The binder, a nanobody, covers a partly helical surface of the hydrogenase maturation factor HypA from Nguyenibacter vanlangensis, where exposed hydrophobic side chains lie near charged ones. All structures here are computed, and each effect on binding is a judgement from a modelled interface, not a measurement.

Target sequence: MHEMSLAENLLALIEEESRKQGFRCVHTVTVAIGVLGPVEPMALQFCFAAVARGTLAHKARLQIETVPANGFCPDCGYTGSVTEWHQDCPRCALANLVVTGGDDFFLTGLEVI

Starting nanobody sequence: QVQLVESGGGLVQAGGSLRLSCAASGRTDGIYQMGWFRQAQGKEREFVATINMRNGYTYYTNSVKGRFTISRDDATNTVYLQMNSLKPEDTAIYYCAALLEHWSPDGGYLENEAYWGQGTQVTVSS

A model of the two together, with the target as the first chain:
Amino acid sequence: MHEMSLAENLLALIEEESRKQGFRCVHTVTVAIGVLGPVEPMALQFCFAAVARGTLAHKARLQIETVPANGFCPDCGYTGSVTEWHQDCPRCALANLVVTGGDDFFLTGLEVI
Amino acid sequence: QVQLVESGGGLVQAGGSLRLSCAASGRTDGIYQMGWFRQAQGKEREFVATINMRNGYTYYTNSVKGRFTISRDDATNTVYLQMNSLKPEDTAIYYCAALLEHWSPDGGYLENEAYWGQGTQVTVSS
């Protein structure tokens, strides 16, 4: 399962941060997930709860924020956020947006004890 | 504590239907998400479907979209999985799961916990 592997990687990042900063218990984890990526936030919630059992992140809340991708229209110069892979340019209606980003996954915050 | 009890599993021919039920009991007032996972023999447990208990939004893994429907009883913490057009590949033990939030004992922060049922067997013969 893709979400399970991602949850394991997230826990590893948290453990590395604990070694750097010395905290022993986490009660909130905030992540940013690209809107175009394959990760389902609701499934990640379950997977992280399972992976975190018995660790410093046991019972931690997982807060998930979605991040839009960036779009550029080479025909009219429009720049803006996109939420779909094949979105038409909102300015000129051509199906030519160049999409960058939107598949990110990164840890943005921890609340610790 | 929360207990999850699954029911409705069984043997069915390919193309048939089954309806699974999961009843949550105990300290259920913090449940915010319920869902179904499955585990085929020799494979890892995989996500099937989930429902947000606060707003009713649902999500399905790709292999079951259009065939399975998760729903809930608004008056209780009971969820259902209607499984239609069953395939031999759907053969697995199906587990109910719930996510809960509750205040820490001293009230300082919210805690998140997951609970799992014992599972119910679904077998789809060709």

Residues are numbered sequentially along each chain, not by an antibody scheme. At the start, the binder's CDR1, CDR2, framework and part of CDR3 gather around target Met42 and Phe46, while the rest of the CDR3 contacts reach His27, Lys59, Arg61 and Ile113. Each mutant is compared with the baseline, the best design up to that point.

The first mutation, Tyr59Gly in CDR2, removes a ring that rests against target Glu40. Binding with Tyr59Gly is predicted to improve, and this mutant becomes the baseline. Glycine only grazes Glu40 and Met42, which suggests that the ring costs more in crowding than it returns in contact.

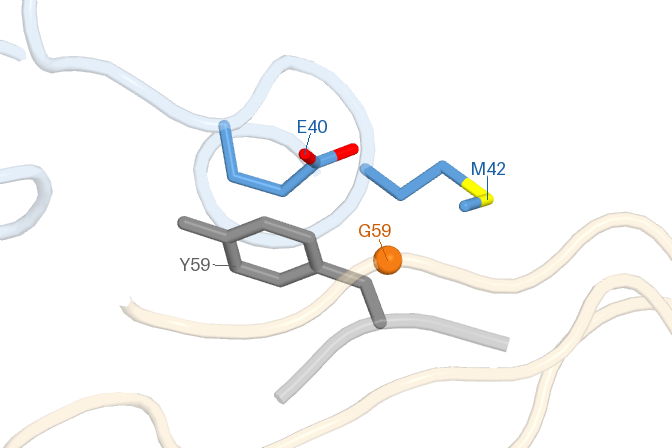
Tyr59Gly near target Glu40 and Met42, with the old side chain gray, the new one orange and target residues blue. In every panel, a dashed line is a polar contact in that particular model; the text counts only contacts that most of the models share.

Gln33Pro replaces a CDR1 residue that lies against target Met42 and Phe46 and hydrogen-bonds to the Met42 backbone. For predicted binding, the mutation is inconsequential, and Gln33 stays. Proline loses the hydrogen bond but keeps both nonpolar contacts, which may be what matters more here.

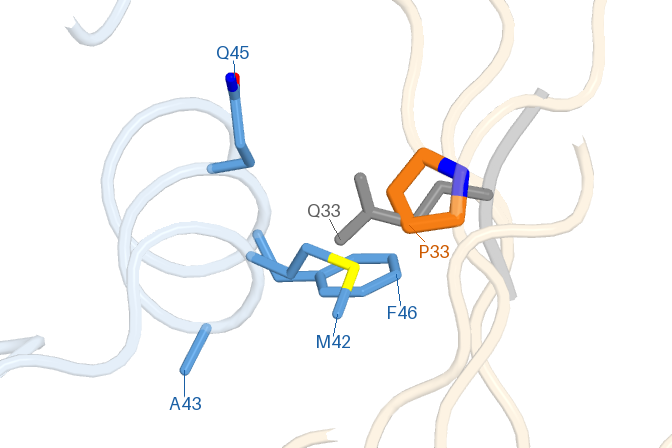
Gln33Pro with target Met42, Ala43, Gln45 and Phe46.

Asn112Met alters a CDR3 residue that touches target Arg61 and forms a main-chain hydrogen bond with Lys59. Once it is in the sequence, predicted affinity is higher, and it is carried forward. Methionine keeps both contacts and may suit the aliphatic stem of Arg61 better. Elsewhere, binder Gln33 gains a hydrogen bond to target Gln45, although binder Glu44 comes near the like-charged target Glu8.

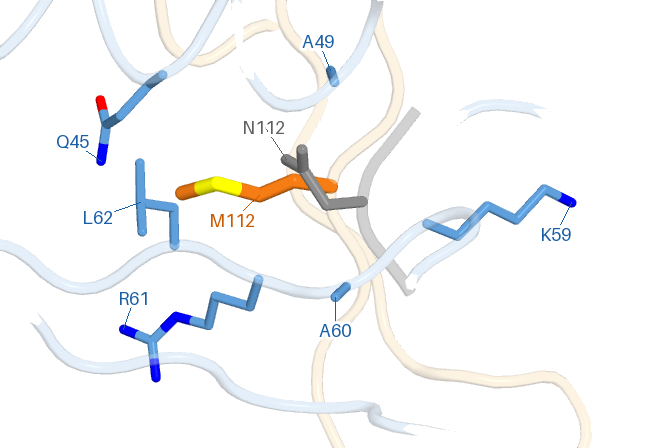
Asn112Met with target Gln45, Ala49, Lys59, Ala60, Arg61 and Leu62.

Tyr109Arg exchanges a CDR3 ring that leans on target His27 and Ile113. The variant is expected to bind about as well, leaving the baseline unchanged. Arginine loses Ile113 but still touches His27 and hydrogen-bonds to it, apparently an even trade.

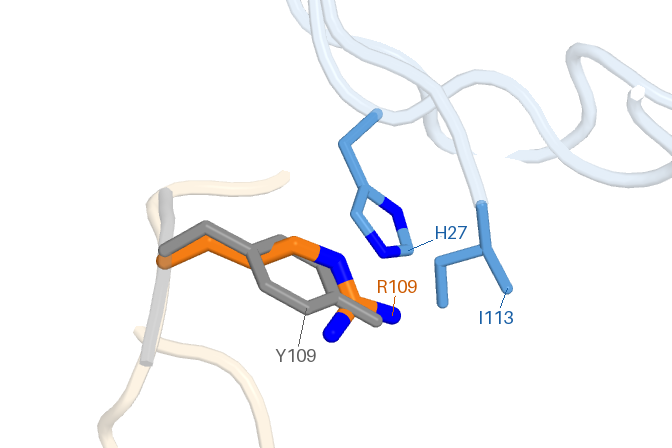
Tyr109Arg with target His27 and Ile113.

The next mutant combines Gln33Phe, Gly59Ala and Leu99Ile. Binder Gln33 contacts target Met42, Gln45 and Phe46, Gly59 skims Glu40 and Met42, and Leu99 in CDR3 sits against Gln45 and Phe46. If all three are made, the binder is predicted to bind far worse, so none is kept. Phe33 and Ile99 retain their neighbours and Ala59 meets Glu40, but the hydrogen bond to Gln45 is gone. Altered shape in a snug region may be responsible, though no single mutation can be blamed.

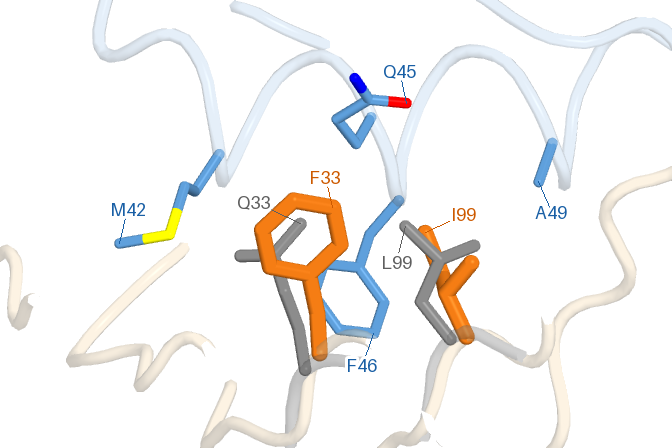
Gln33Phe and Leu99Ile with target Met42, Gln45, Phe46 and Ala49.

Gln33Arg again replaces the partner of target Gln45, this time alongside Thr58His, at a CDR2 position that only brushes Met42. In the model, this mutant looks like a step backward and is dropped. Arg33 still lies on Met42 and Phe46 but does not bond to Gln45, and His58 makes no lasting contact. Those losses may outweigh new contacts from binder Phe37 to target Ala43 and from binder Glu44 to the target Ser5 backbone.

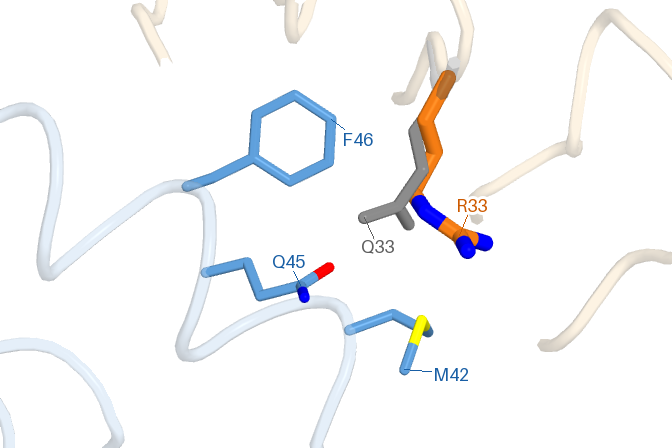
Gln33Arg with target Met42, Gln45 and Phe46.

Gly35Lys adds a side chain at a CDR1 position in faint contact with target Phe46. Binding is predicted to worsen sharply, and Gly35 is retained. No reliable binding mode emerges, probably because a long, charged side chain cannot fit where the phenylalanine ring sits.

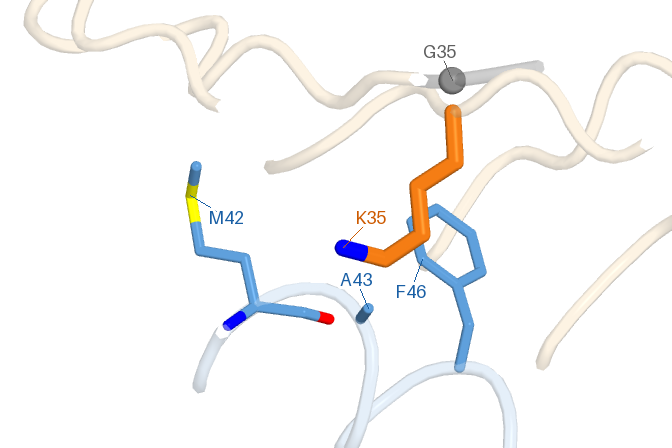
Gly35Lys laid onto the earlier design's pose, with target Met42, Ala43 and Phe46.

Tyr32Lys, Tyr109Asn and Glu111Asp are made together. Binder Tyr32 grazes target Gln45, Tyr109 rests on His27 and Ile113, and Glu111 lies along Lys59. For computed binding, the combination is harmful and is set aside. Asp111 keeps Lys59 and Asn109 hydrogen-bonds to His27 while losing Ile113, but Lys32 has no stable partner. Binder Gln33 also loses its bond to Gln45, a plausible contributor to the decline.

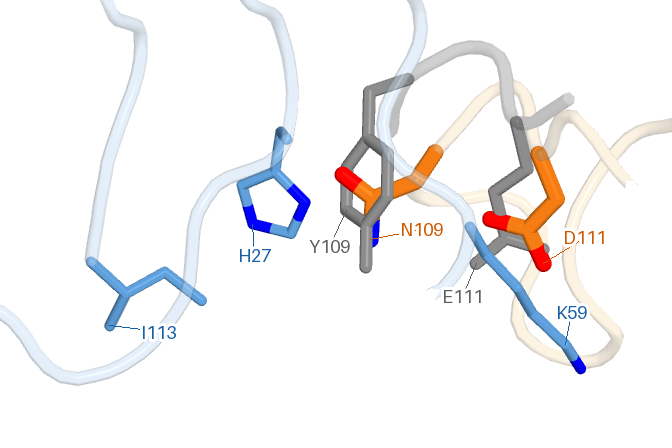
Tyr109Asn and Glu111Asp with target His27, Lys59 and Ile113.

Tyr109Phe removes only the hydroxyl from the ring beside target His27 and Ile113. With it in place, predicted affinity is essentially unchanged, and tyrosine stays. Phenylalanine, like arginine, keeps only His27, so the Ile113 contact appears dispensable.

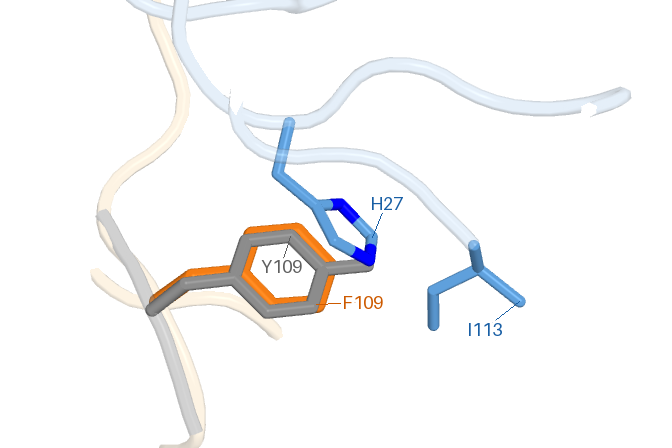
Tyr109Phe with target His27 and Ile113.

Leu99Phe, Glu101Ser and Leu110Met all fall in CDR3. Binder Leu99 contacts target Gln45 and Phe46, Glu101 forms a salt bridge with Arg61, and Leu110 rests against that same arginine. The variant is predicted to bind far worse and is discarded. The model cannot place it with confidence. Extra bulk beside Phe46 and removal of the salt bridge are both possible causes.

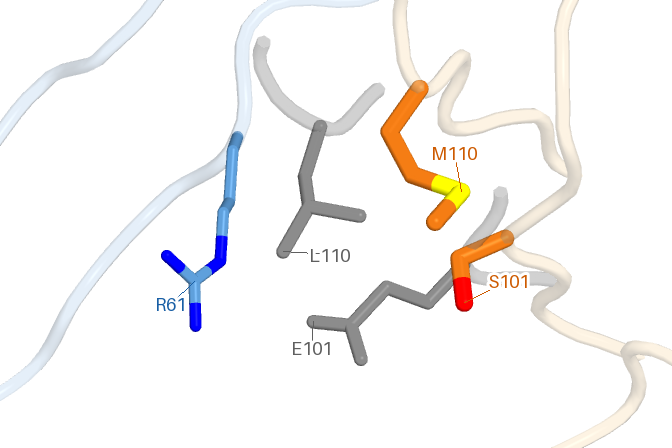
Leu110Met and Glu101Ser laid onto the earlier design's pose, with target Arg61.

Asn55Asp changes a CDR2 residue with no lasting target contact, and accompanies Ala114Ile, at a CDR3 position just within reach of target Phe46, Ala49 and Arg53. If both are made, the binder is expected to bind better, and the pair enters the baseline. Asp55 remains without a partner, whereas Ile114 settles against Phe46, Ala49 and Ala50. Binder Phe47 trades target Glu40 for Glu3 and Cys47, and binder Thr50 reaches Phe46. Fuller coverage of the hydrophobic helix face is the likely explanation, although neither mutation is tested alone.

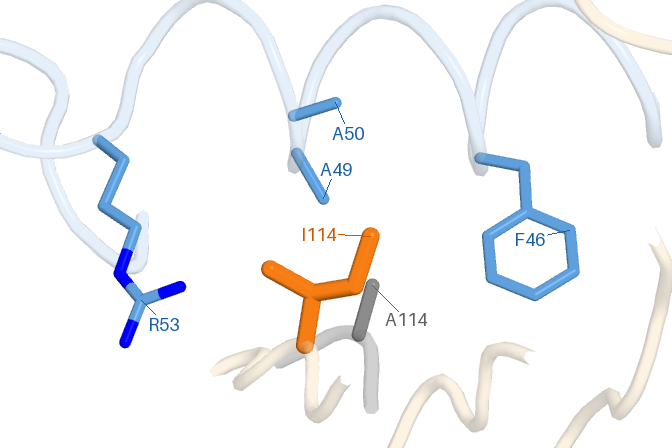
Ala114Ile with target Phe46, Ala49, Ala50 and Arg53.

Gly59Tyr restores the original ring where glycine skims target Glu40, and is paired with Gly108Ser at a CDR3 position with no consistent contact. This mutant looks like a large step backward in the prediction and is not kept. It has no dependable docked structure, and either added side chain could be the cause.

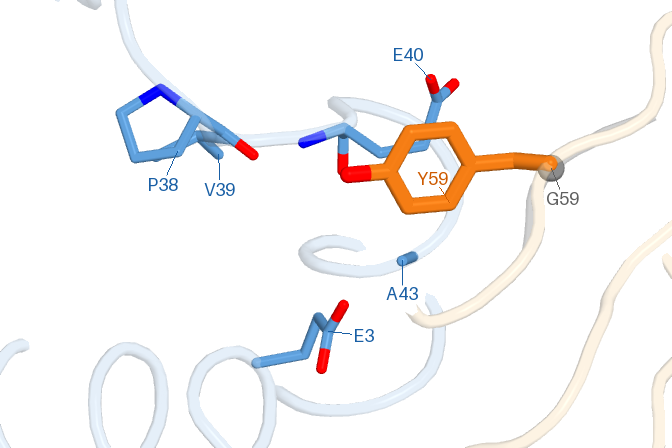
Gly59Tyr laid onto the earlier design's pose, with target Glu3, Pro38, Val39, Glu40 and Ala43.

Gly59Tyr is then made alone, at the same light contact with target Glu40. Binding is predicted to worsen greatly, so glycine stays. The complex is again uncertain, showing that tyrosine is sufficient for the loss. The starting design accommodates this ring, so the binder may now sit in a way that leaves it less room.

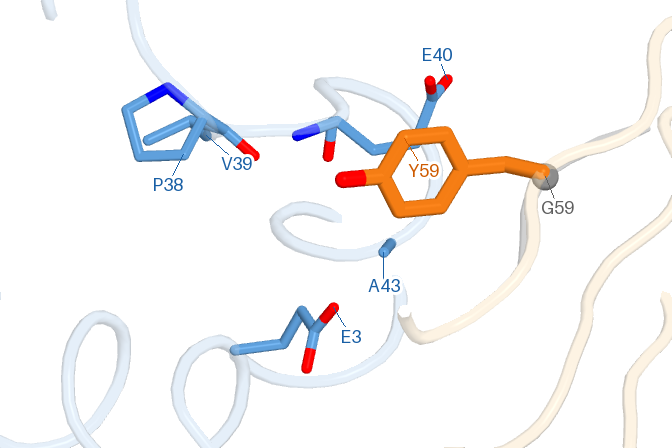
Gly59Tyr alone, laid onto the earlier design's pose, with target Glu3, Pro38, Val39, Glu40 and Ala43.

Leu110Met, on its own, replaces the leucine against target Arg61. For modelled binding it makes little difference, and the baseline stands. Methionine preserves the contact, which points toward Leu99Phe or Glu101Ser as the source of the earlier triple mutant's loss.

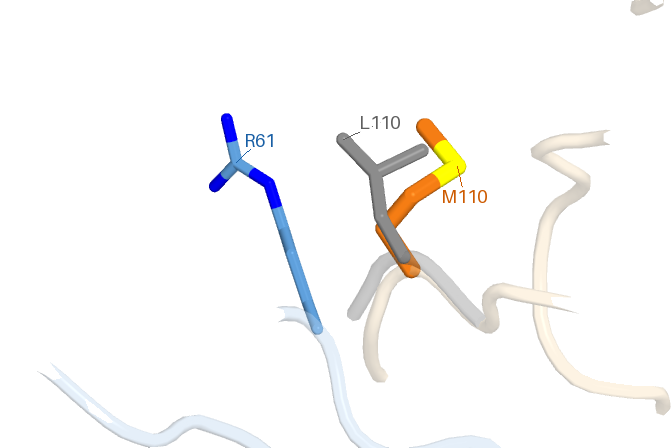
Leu110Met with target Arg61.

Gly59Tyr, beside target Glu40, is next combined with His102Tyr, at a CDR3 position that has no regular target partner. Once both are present, predicted affinity is far lower, and neither is adopted. No trustworthy pose is found, as with Gly59Tyr alone, so the result says little about Tyr102.

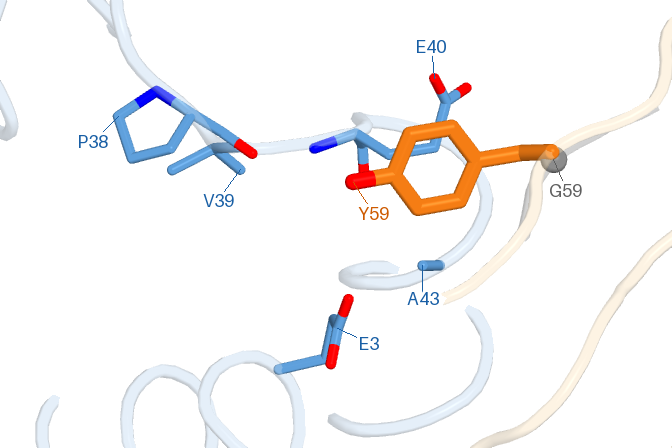
Gly59Tyr from this double mutant, laid onto the earlier design's pose, with target Glu3, Pro38, Val39, Glu40 and Ala43.

Tyr32Gln, His102Tyr and Trp103Pro are introduced together. In the current baseline, binder Tyr32 hydrogen-bonds to target Gln45, while His102 and Trp103 make no persistent contact. The variant is predicted to bind better, and all three are kept. Gln32 only brushes Gln45, Tyr102 grazes Lys59, Pro103 stays clear of the target, and binder Ile114 gains Arg53. These contacts do not readily explain the gain, which may involve the shape of CDR3.

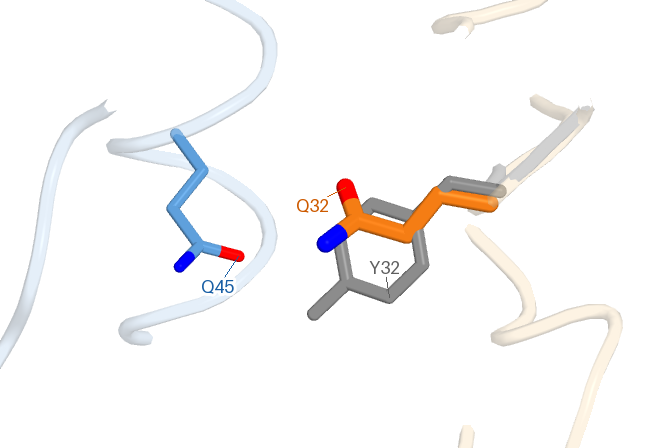
Tyr32Gln with target Gln45.

This mutant is the best overall, with a confidently modelled interface and predicted binding far better than at the start. It carries Tyr32Gln, Asn55Asp, Tyr59Gly, His102Tyr, Trp103Pro, Asn112Met and Ala114Ile.

Final nanobody sequence: QVQLVESGGGLVQAGGSLRLSCAASGRTDGIQQMGWFRQAQGKEREFVATINMRDGYTGYTNSVKGRFTISRDDATNTVYLQMNSLKPEDTAIYYCAALLEYPSPDGGYLEMEIYWGQGTQVTVSS

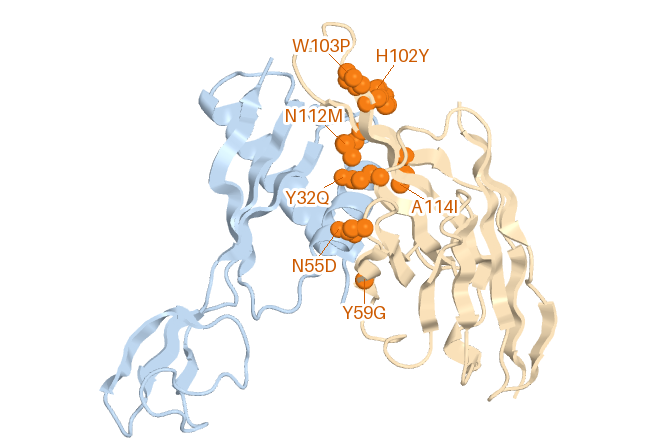
The whole final complex, with the target pale blue, the binder pale orange and side chains that differ from the start as orange spheres.

The predictions favor close, largely nonpolar coverage of the target helix bearing Met42, Phe46, Ala49 and Ala50. Binder Phe37, Phe47, Thr50, Ala97, Leu99, Ile114 and Trp116 provide it, and Gln33 adds hydrogen bonds to Met42 and Gln45. At the second patch, they favor methionine at binder position 112, bonded through its backbone to target Lys59, with acidic Glu113 paired to that lysine and leucine or methionine at 110 against Arg61. Binder position 109 is more forgiving, accepting tyrosine, phenylalanine or arginine beside target His27.

Glycine is favored at binder positions 35 and 59, where lysine and tyrosine, respectively, are the clearest substitutions to avoid. Replacing Leu99 or Glu101, or placing a larger residue at 33, also appears risky, although that evidence comes only from combined mutations.